A binder for this site on cytochrome c from Geobacteraceae has to cover small nonpolar patches set among charged side chains and exposed backbone. Burying nonpolar surface is generally favorable, but any polar group stripped of water in the process needs a new partner.

The target sequence: MGAVTLGAALAGCSEESAKTTGSAPPPTASKRGEELFRERCAPCHPDGGNRINPKKTLHARVLADNGIKSAGDIVRVMRKPGPGMTSFDPAAIPDRDATLIAEYVLATFK

The starting design, an 81-residue minibinder: SQEEIRQKITILITIFKYYKEKGNMKMFERHYNDMKISDKEFKEMMKMMEENGEEIFKEYISPKELKEHMKMMRKVHKKRQ

A model of the two together, with the target as the first chain:
Amino acid sequence: MGAVTLGAALAGCSEESAKTTGSAPPPTASKRGEELFRERCAPCHPDGGNRINPKKTLHARVLADNGIKSAGDIVRVMRKPGPGMTSFDPAAIPDRDATLIAEYVLATFK
Amino acid sequence: SQEEIRQKITILITIFKYYKEKGNMKMFERHYNDMKISDKEFKEMMKMMEENGEEIFKEYISPKELKEHMKMMRKVHKKRQ
Repeated sequence: MGAVTLGAALAGCSEESAKTTGSAPPPTASKRGEELFRERCAPCHPDGGNRINPKKTLHARVLADNGIKSAGDIVRVMRKPGPGMTSFDPAAIPDRDATLIAEYVLATFK
Repeated sequence: SQEEIRQKITILITIFKYYKEKGNMKMFERHYNDMKISDKEFKEMMKMMEENGEEIFKEYISPKELKEHMKMMRKVHKKRQ
């Protein structure tokens, strides 16, 4: 009785972690995301800055001030940016790659 | 609009200088193609750079480099076709 109950409770923990509301795991800087960022973003965003609009950097506080808090938010900006940034449609940067870039940005520039 | 044209040129100048320094103009070409610049936009961009570009873009690029940038844009735009 006790051994089976303990095993079931431990399995439930992993499910709760996977299913909890709106709580995403922290973004992770992948090697692929870093390579894509350096290839596609670094000309204008070296070290997380912005050579076009110097105040619109990729640092977490600046992003948050502009309503950008998640990888999904960054992907939306990549698809439909404001003035001074070019758009990247899925043919230019597929959704998976855009997400990897976004995760790298969030993990790297604080 | 003229502001949109100016901003696209500023973006392209920034990318041009970056990849010129890296010796990788193939990546400049890729960025240019991804921006999907129309023939009309290309003509407007070239006109702005030719007529007022040295003054408008002086904080981004020297007059000599601006001429190099314009030459590269003509090459890449023609090659896209």

None of these binders has been made or assayed, so every structure and binding effect is a computed prediction. Substitutions are always in the binder, and each variant is built on and compared with the running best, initially the starting design.

## Variant 1: T14S

T14S brings a predicted loss and is set aside. Thr14, in the binder's first helix, lies against target Cys44, Arg51 and Ile52. Serine lacks its methyl group, which may matter here, but the variant cannot be placed reliably enough to read its contacts.

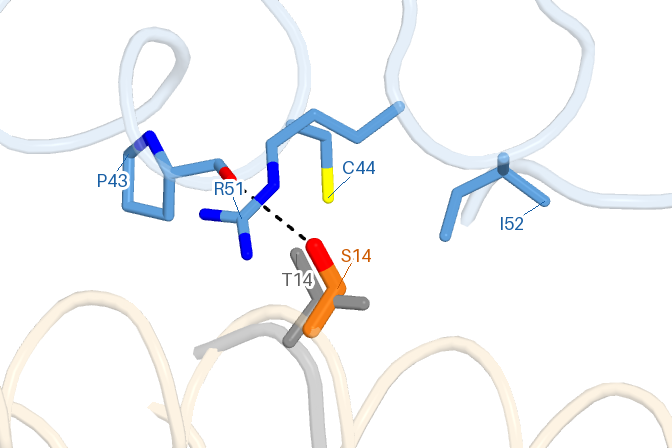
T14S is shown with target Pro43, Cys44, Arg51 and Ile52, the old side chain in gray, the new in orange and target residues in blue. Only one of the repeated predictions is pictured each time, with dashes for its possible hydrogen bonds; the text goes by what most predictions agree on, which may be fewer bonds.

## Variant 2: Y60R

Y60R gives a predicted gain and becomes the running best. Tyr60, in a binder loop, only grazes target Arg51 and Ile52, whereas arginine hydrogen-bonds to the backbone of both. Its long, flexible donor side chain probably suits the exposed carbonyls.

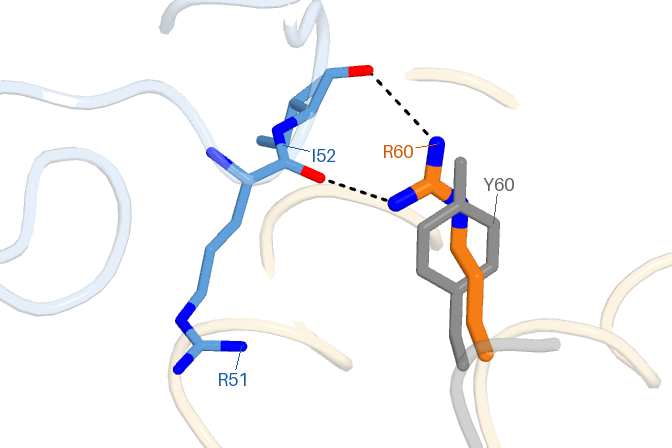
Y60R with target Arg51 and Ile52.

## Variant 3: T14V

T14V leaves predicted binding essentially unchanged and is not kept. Valine retains target Cys44 and Arg51, suggesting that threonine's branched shape matters more than its hydroxyl. Binder positions 10 and 14 both lose target Ile52, while binder Lys36 gains a salt bridge to target Asp89.

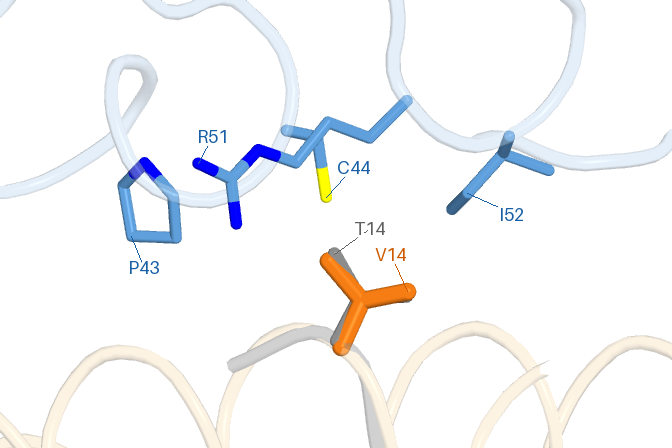
T14V with target Cys44, Arg51 and Ile52.

## Variant 4: K36R

With K36R comes a predicted gain, and the substitution is carried forward. Binder loop residue Lys36 bridges to target Asp89 in some models but hardly reaches it in the running best. Arginine forms the salt bridge, plausibly because its longer, broader cation meets the carboxylate more easily.

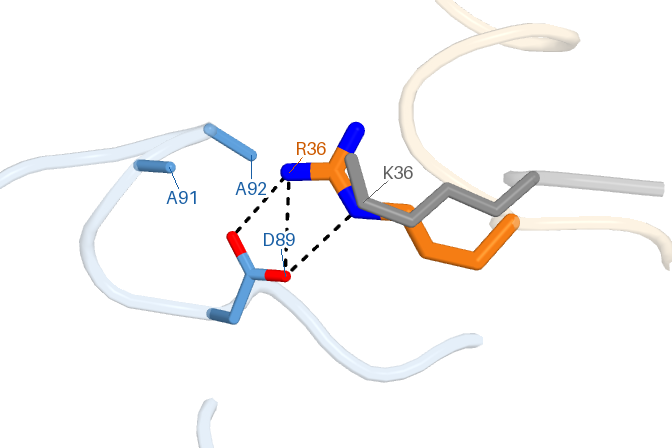
K36R with target Asp89, Ala91 and Ala92.

## Variant 5: M27L+M35Q

M27L+M35Q is a predicted loss and is dropped. In the binder's second helix, Leu27 largely gives up methionine's contact with target Glu39, while Gln35 still rests on target Thr86 but is more polar. Either change could be responsible.

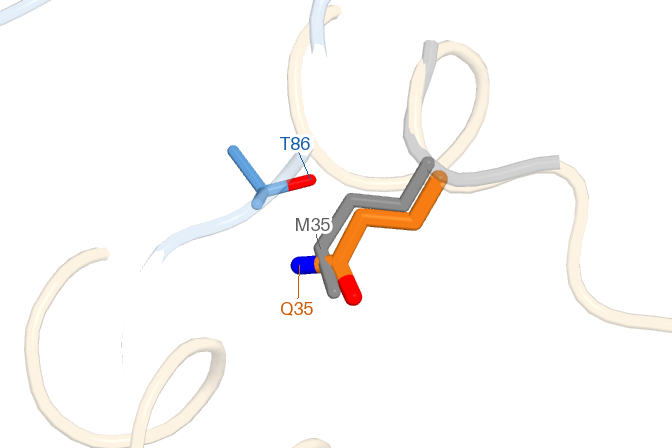
M35Q with target Thr86.

## Variant 6: Y18M

Y18M incurs a large predicted loss and is discarded. Tyr18, in the binder's first helix, covers target Ala42 and Pro43. A flexible methionine may be a poor substitute for the flat ring, though the modelled complex is too uncertain to show why.

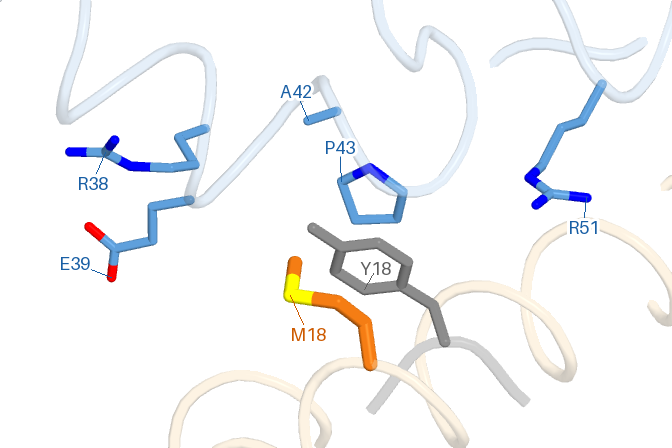
Y18M with target Ala42 and Pro43.

## Variant 7: T14V+Y19W

T14V+Y19W yields a large predicted gain, and both substitutions join the running best. Val14 again keeps target Cys44 and Arg51, and binder positions 10 and 14 lose target Ile52. In the same helix, Trp19 trades tyrosine's hydrogen bond to the target Glu39 backbone for packing against that residue, while retaining Pro43. Since T14V alone was neutral earlier, the broader indole is the likelier cause, although Y19W is never tried alone.

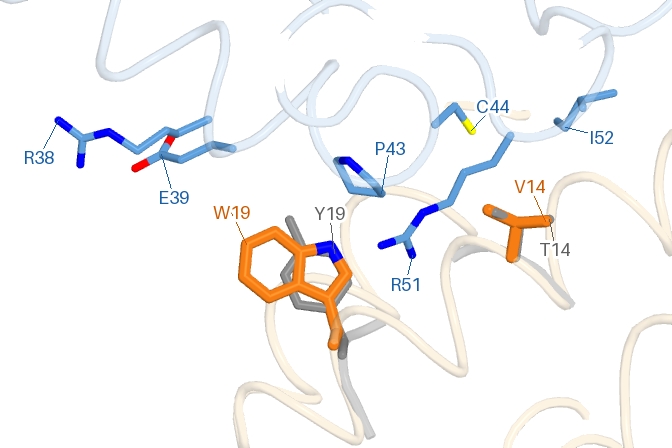
T14V+Y19W with target Glu39, Pro43, Cys44, Arg51 and Ile52.

## Variant 8: I15A+R36K

A predicted loss follows I15A+R36K, which is not retained. Ala15, in the first helix, scarcely reaches target Pro43, which isoleucine covered, and Lys36 lets go of the Asp89 salt bridge. Binder His31 also loses target Glu39 and Arg40, and binder Asp34 loses Ala92. The reversal at 36 fits variant 4, leaving the cost of Ala15 unresolved.

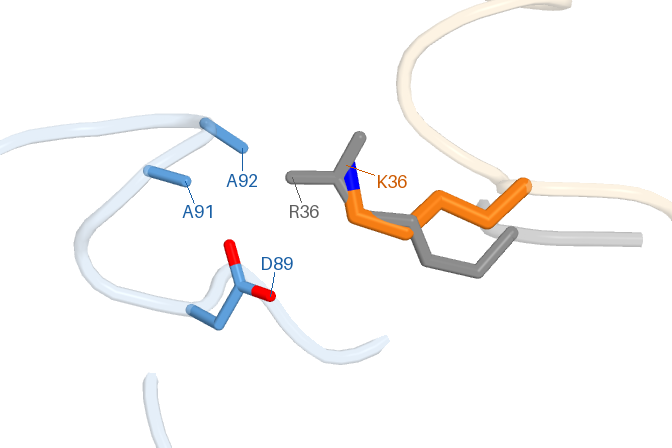
R36K with target Asp89, Ala91 and Ala92.

## Variant 9: R30K+D34N

R30K+D34N registers a predicted loss and is left behind. Both sit in the binder's second helix. Arg30, paired with target Glu39 at the start, now lies near the like-charged target Arg40, as does its lysine replacement. Neutral Asn34 forfeits aspartate's salt bridge to Arg40 and most contact with target Ala92, a plausible but unisolated cause.

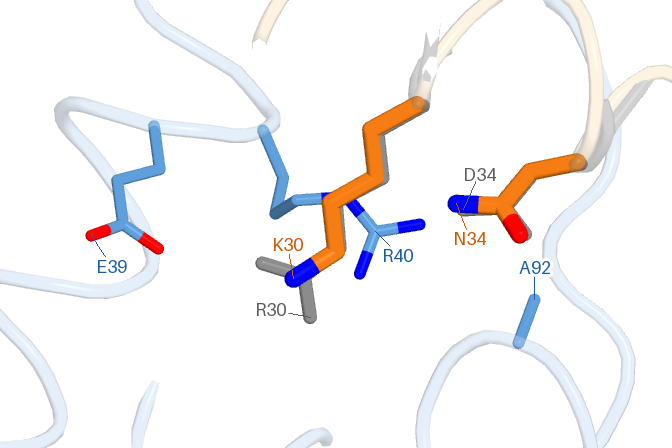
R30K+D34N with target Glu39, Arg40 and Ala92.

## Variant 10: Y18F

Y18F makes no appreciable predicted difference, so Tyr18 stays. Phenylalanine covers target Ala42 and Pro43 as tyrosine does, implying that the ring does the work and the hydroxyl is dispensable.

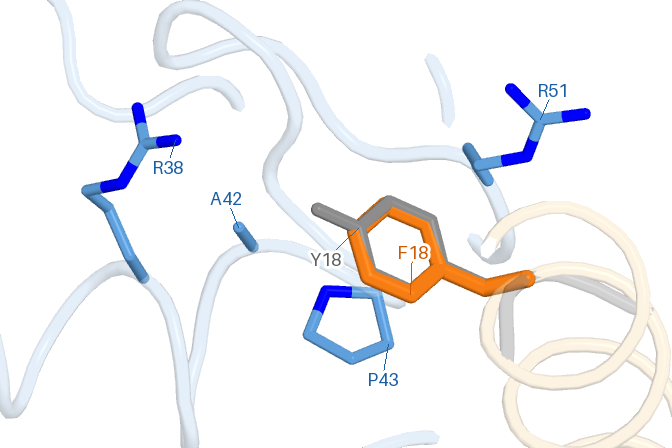
Y18F with target Ala42 and Pro43.

## Variant 11: V14L+Y18A

For V14L+Y18A the predicted loss is large, and neither is kept. Leu14 adds target Ile52 to valine's contacts, but Ala18 leaves Ala42 and retains only Pro43. Binder Ile11 also loses target Gly84, and binder Arg60 its bond to the Ile52 backbone. Removing the ring probably hurts, though the bulkier leucine may contribute.

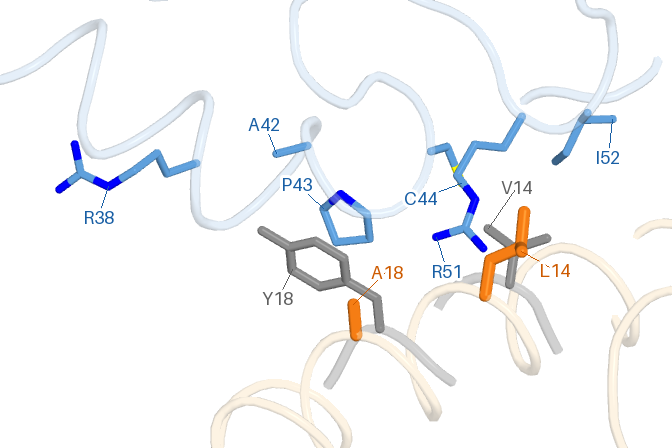
V14L+Y18A with target Ala42, Pro43, Cys44, Arg51 and Ile52.

## Variant 12: R36L

R36L results in a predicted loss, and Arg36 remains. Leucine only brushes target Asp89 and cannot replace the salt bridge, supporting the idea that this position needs charge as well as reach.

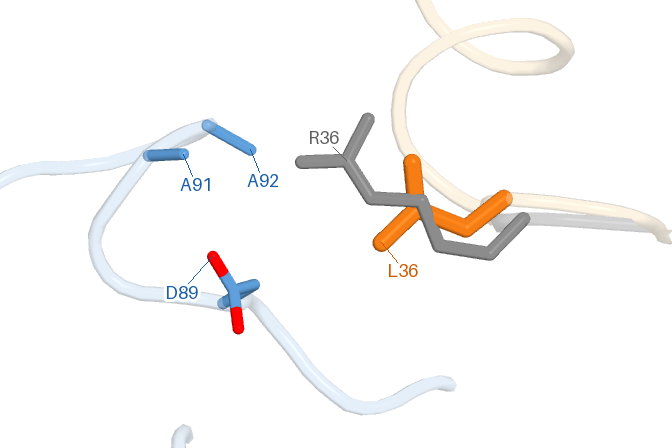
R36L with target Asp89, Ala91 and Ala92.

## Variant 13: D34E+R36V

D34E+R36V produces a large predicted loss and is dropped. Glu34 preserves aspartate's salt bridge to target Arg40 and its contact with Ala92, while Val36 abandons Asp89 and finds no lasting partner. The missing bridge is the visible defect, but the longer acid could also carry a cost.

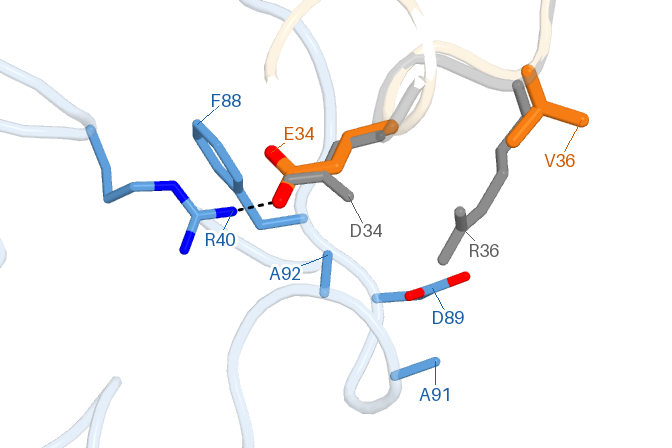
D34E+R36V with target Arg40, Asp89 and Ala92.

## Variant 14: Y18R

Y18R leads to a predicted loss and is not adopted. Arginine keeps target Pro43 but loses Ala42. A flexible, charged chain seems to cover this small nonpolar patch less well than a ring.

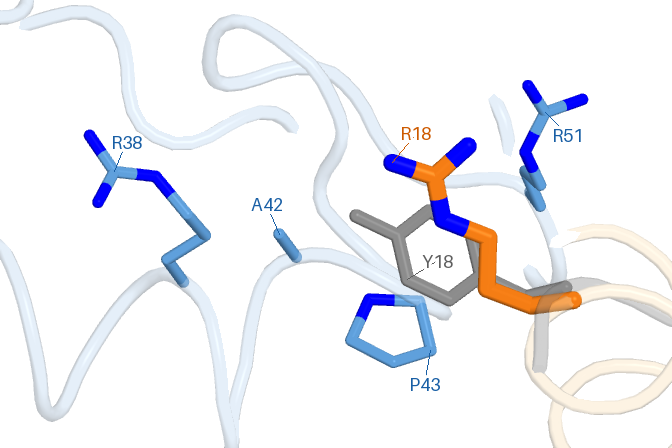
Y18R with target Ala42 and Pro43.

## Variant 15: Y18R+M35F

Y18R+M35F shows a large predicted loss and is set aside. Arg18 again retains only target Pro43, and Phe35 rests on Thr86 as methionine did. Binder Val14 gains target Ile52, while binder Arg60 loses its bond to that residue's backbone. The loss exceeds that of Y18R alone, suggesting that the rigid Phe35 adds a penalty in this background.

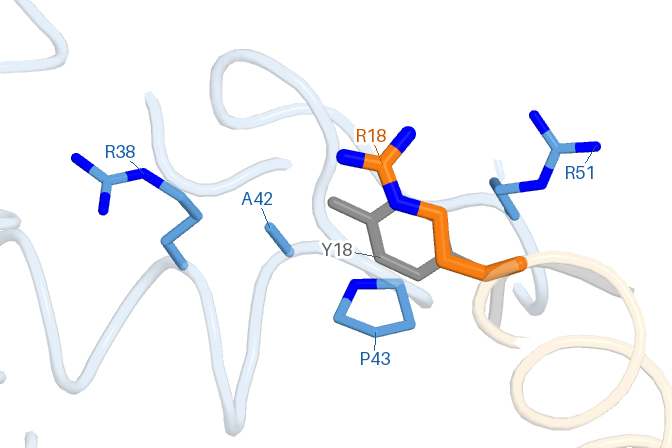
Y18R with target Arg38, Ala42, Pro43 and Arg51.

## Variant 16: H31N

Predicted binding holds level with H31N, and the running best keeps His31. At this second-helix position, asparagine preserves the hydrogen bond to the target Glu39 backbone but sheds the contact with Arg40, which therefore appears to add little.

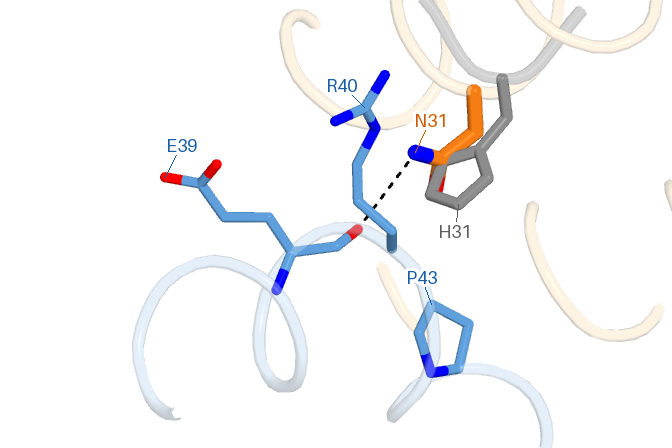
H31N with target Glu39, Arg40 and Pro43.

## Variant 17: D34E+M35N

D34E+M35N amounts to a predicted loss and is not carried forward. Glu34 keeps target Arg40 and Ala92, and Asn35 replaces methionine's packing with a hydrogen bond to target Thr86. Target Ile52 exchanges binder Ile11 for Val14, and binder His31 gains target Pro43. The new bond may not repay the lost nonpolar contact, but the two substitutions cannot be separated.

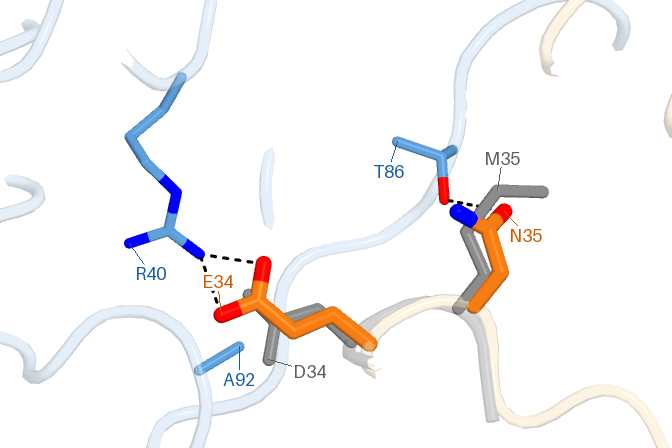
D34E+M35N with target Arg40, Thr86 and Ala92.

## Variant 18: R30L

R30L is neutral in predicted binding and is not kept. Leucine lies against target Arg40, replacing arginine's close approach of like charges. The contacts do not explain why this apparent relief brings no benefit.

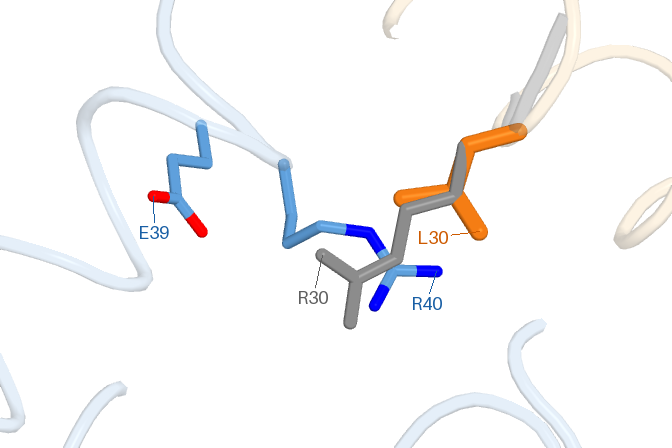
R30L with target Glu39 and Arg40.

## The resulting design

The best design overall is variant 7, which carries T14V+Y19W+K36R+Y60R. It shows a large predicted gain over the start, and its interface is modelled with confidence.

Its sequence: SQEEIRQKITILIVIFKYWKEKGNMKMFERHYNDMRISDKEFKEMMKMMEENGEEIFKERISPKELKEHMKMMRKVHKKRQ

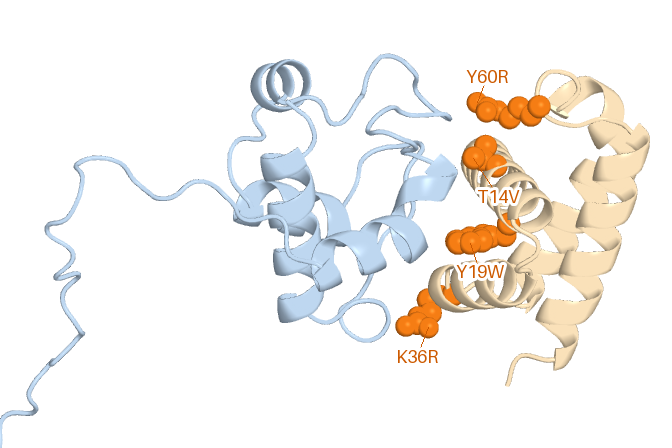
The whole final complex, with the target in pale blue, the binder in pale orange and side chains that differ from the start as orange spheres.

The predictions favor a nonpolar first helix, with an aromatic ring at binder position 18 over target Ala42 and Pro43, and tryptophan at 19 against Glu39 and Pro43. A small branched residue, valine or threonine, suits 14 beside target Cys44 and Arg51. Binder Ile11, spanning target Ile52 and Gly84 to Thr86, and Ile15, on Pro43, complete this face, although neither is varied alone.

Around it, the predictions favor arginine at binder position 36 for target Asp89 and at 60 for the backbone of Arg51 and Ile52. Position 31 accepts histidine or asparagine as a partner for the target Glu39 backbone, and 30 accepts arginine or leucine. Binder Asp34, facing target Arg40, and Met27 and Met35, on Glu39 and Thr86, are best retained, though that evidence comes only from paired substitutions. The clearest changes to avoid, on these predictions, are removing the ring at 18, shrinking 14 to serine, and giving up the arginine at 36.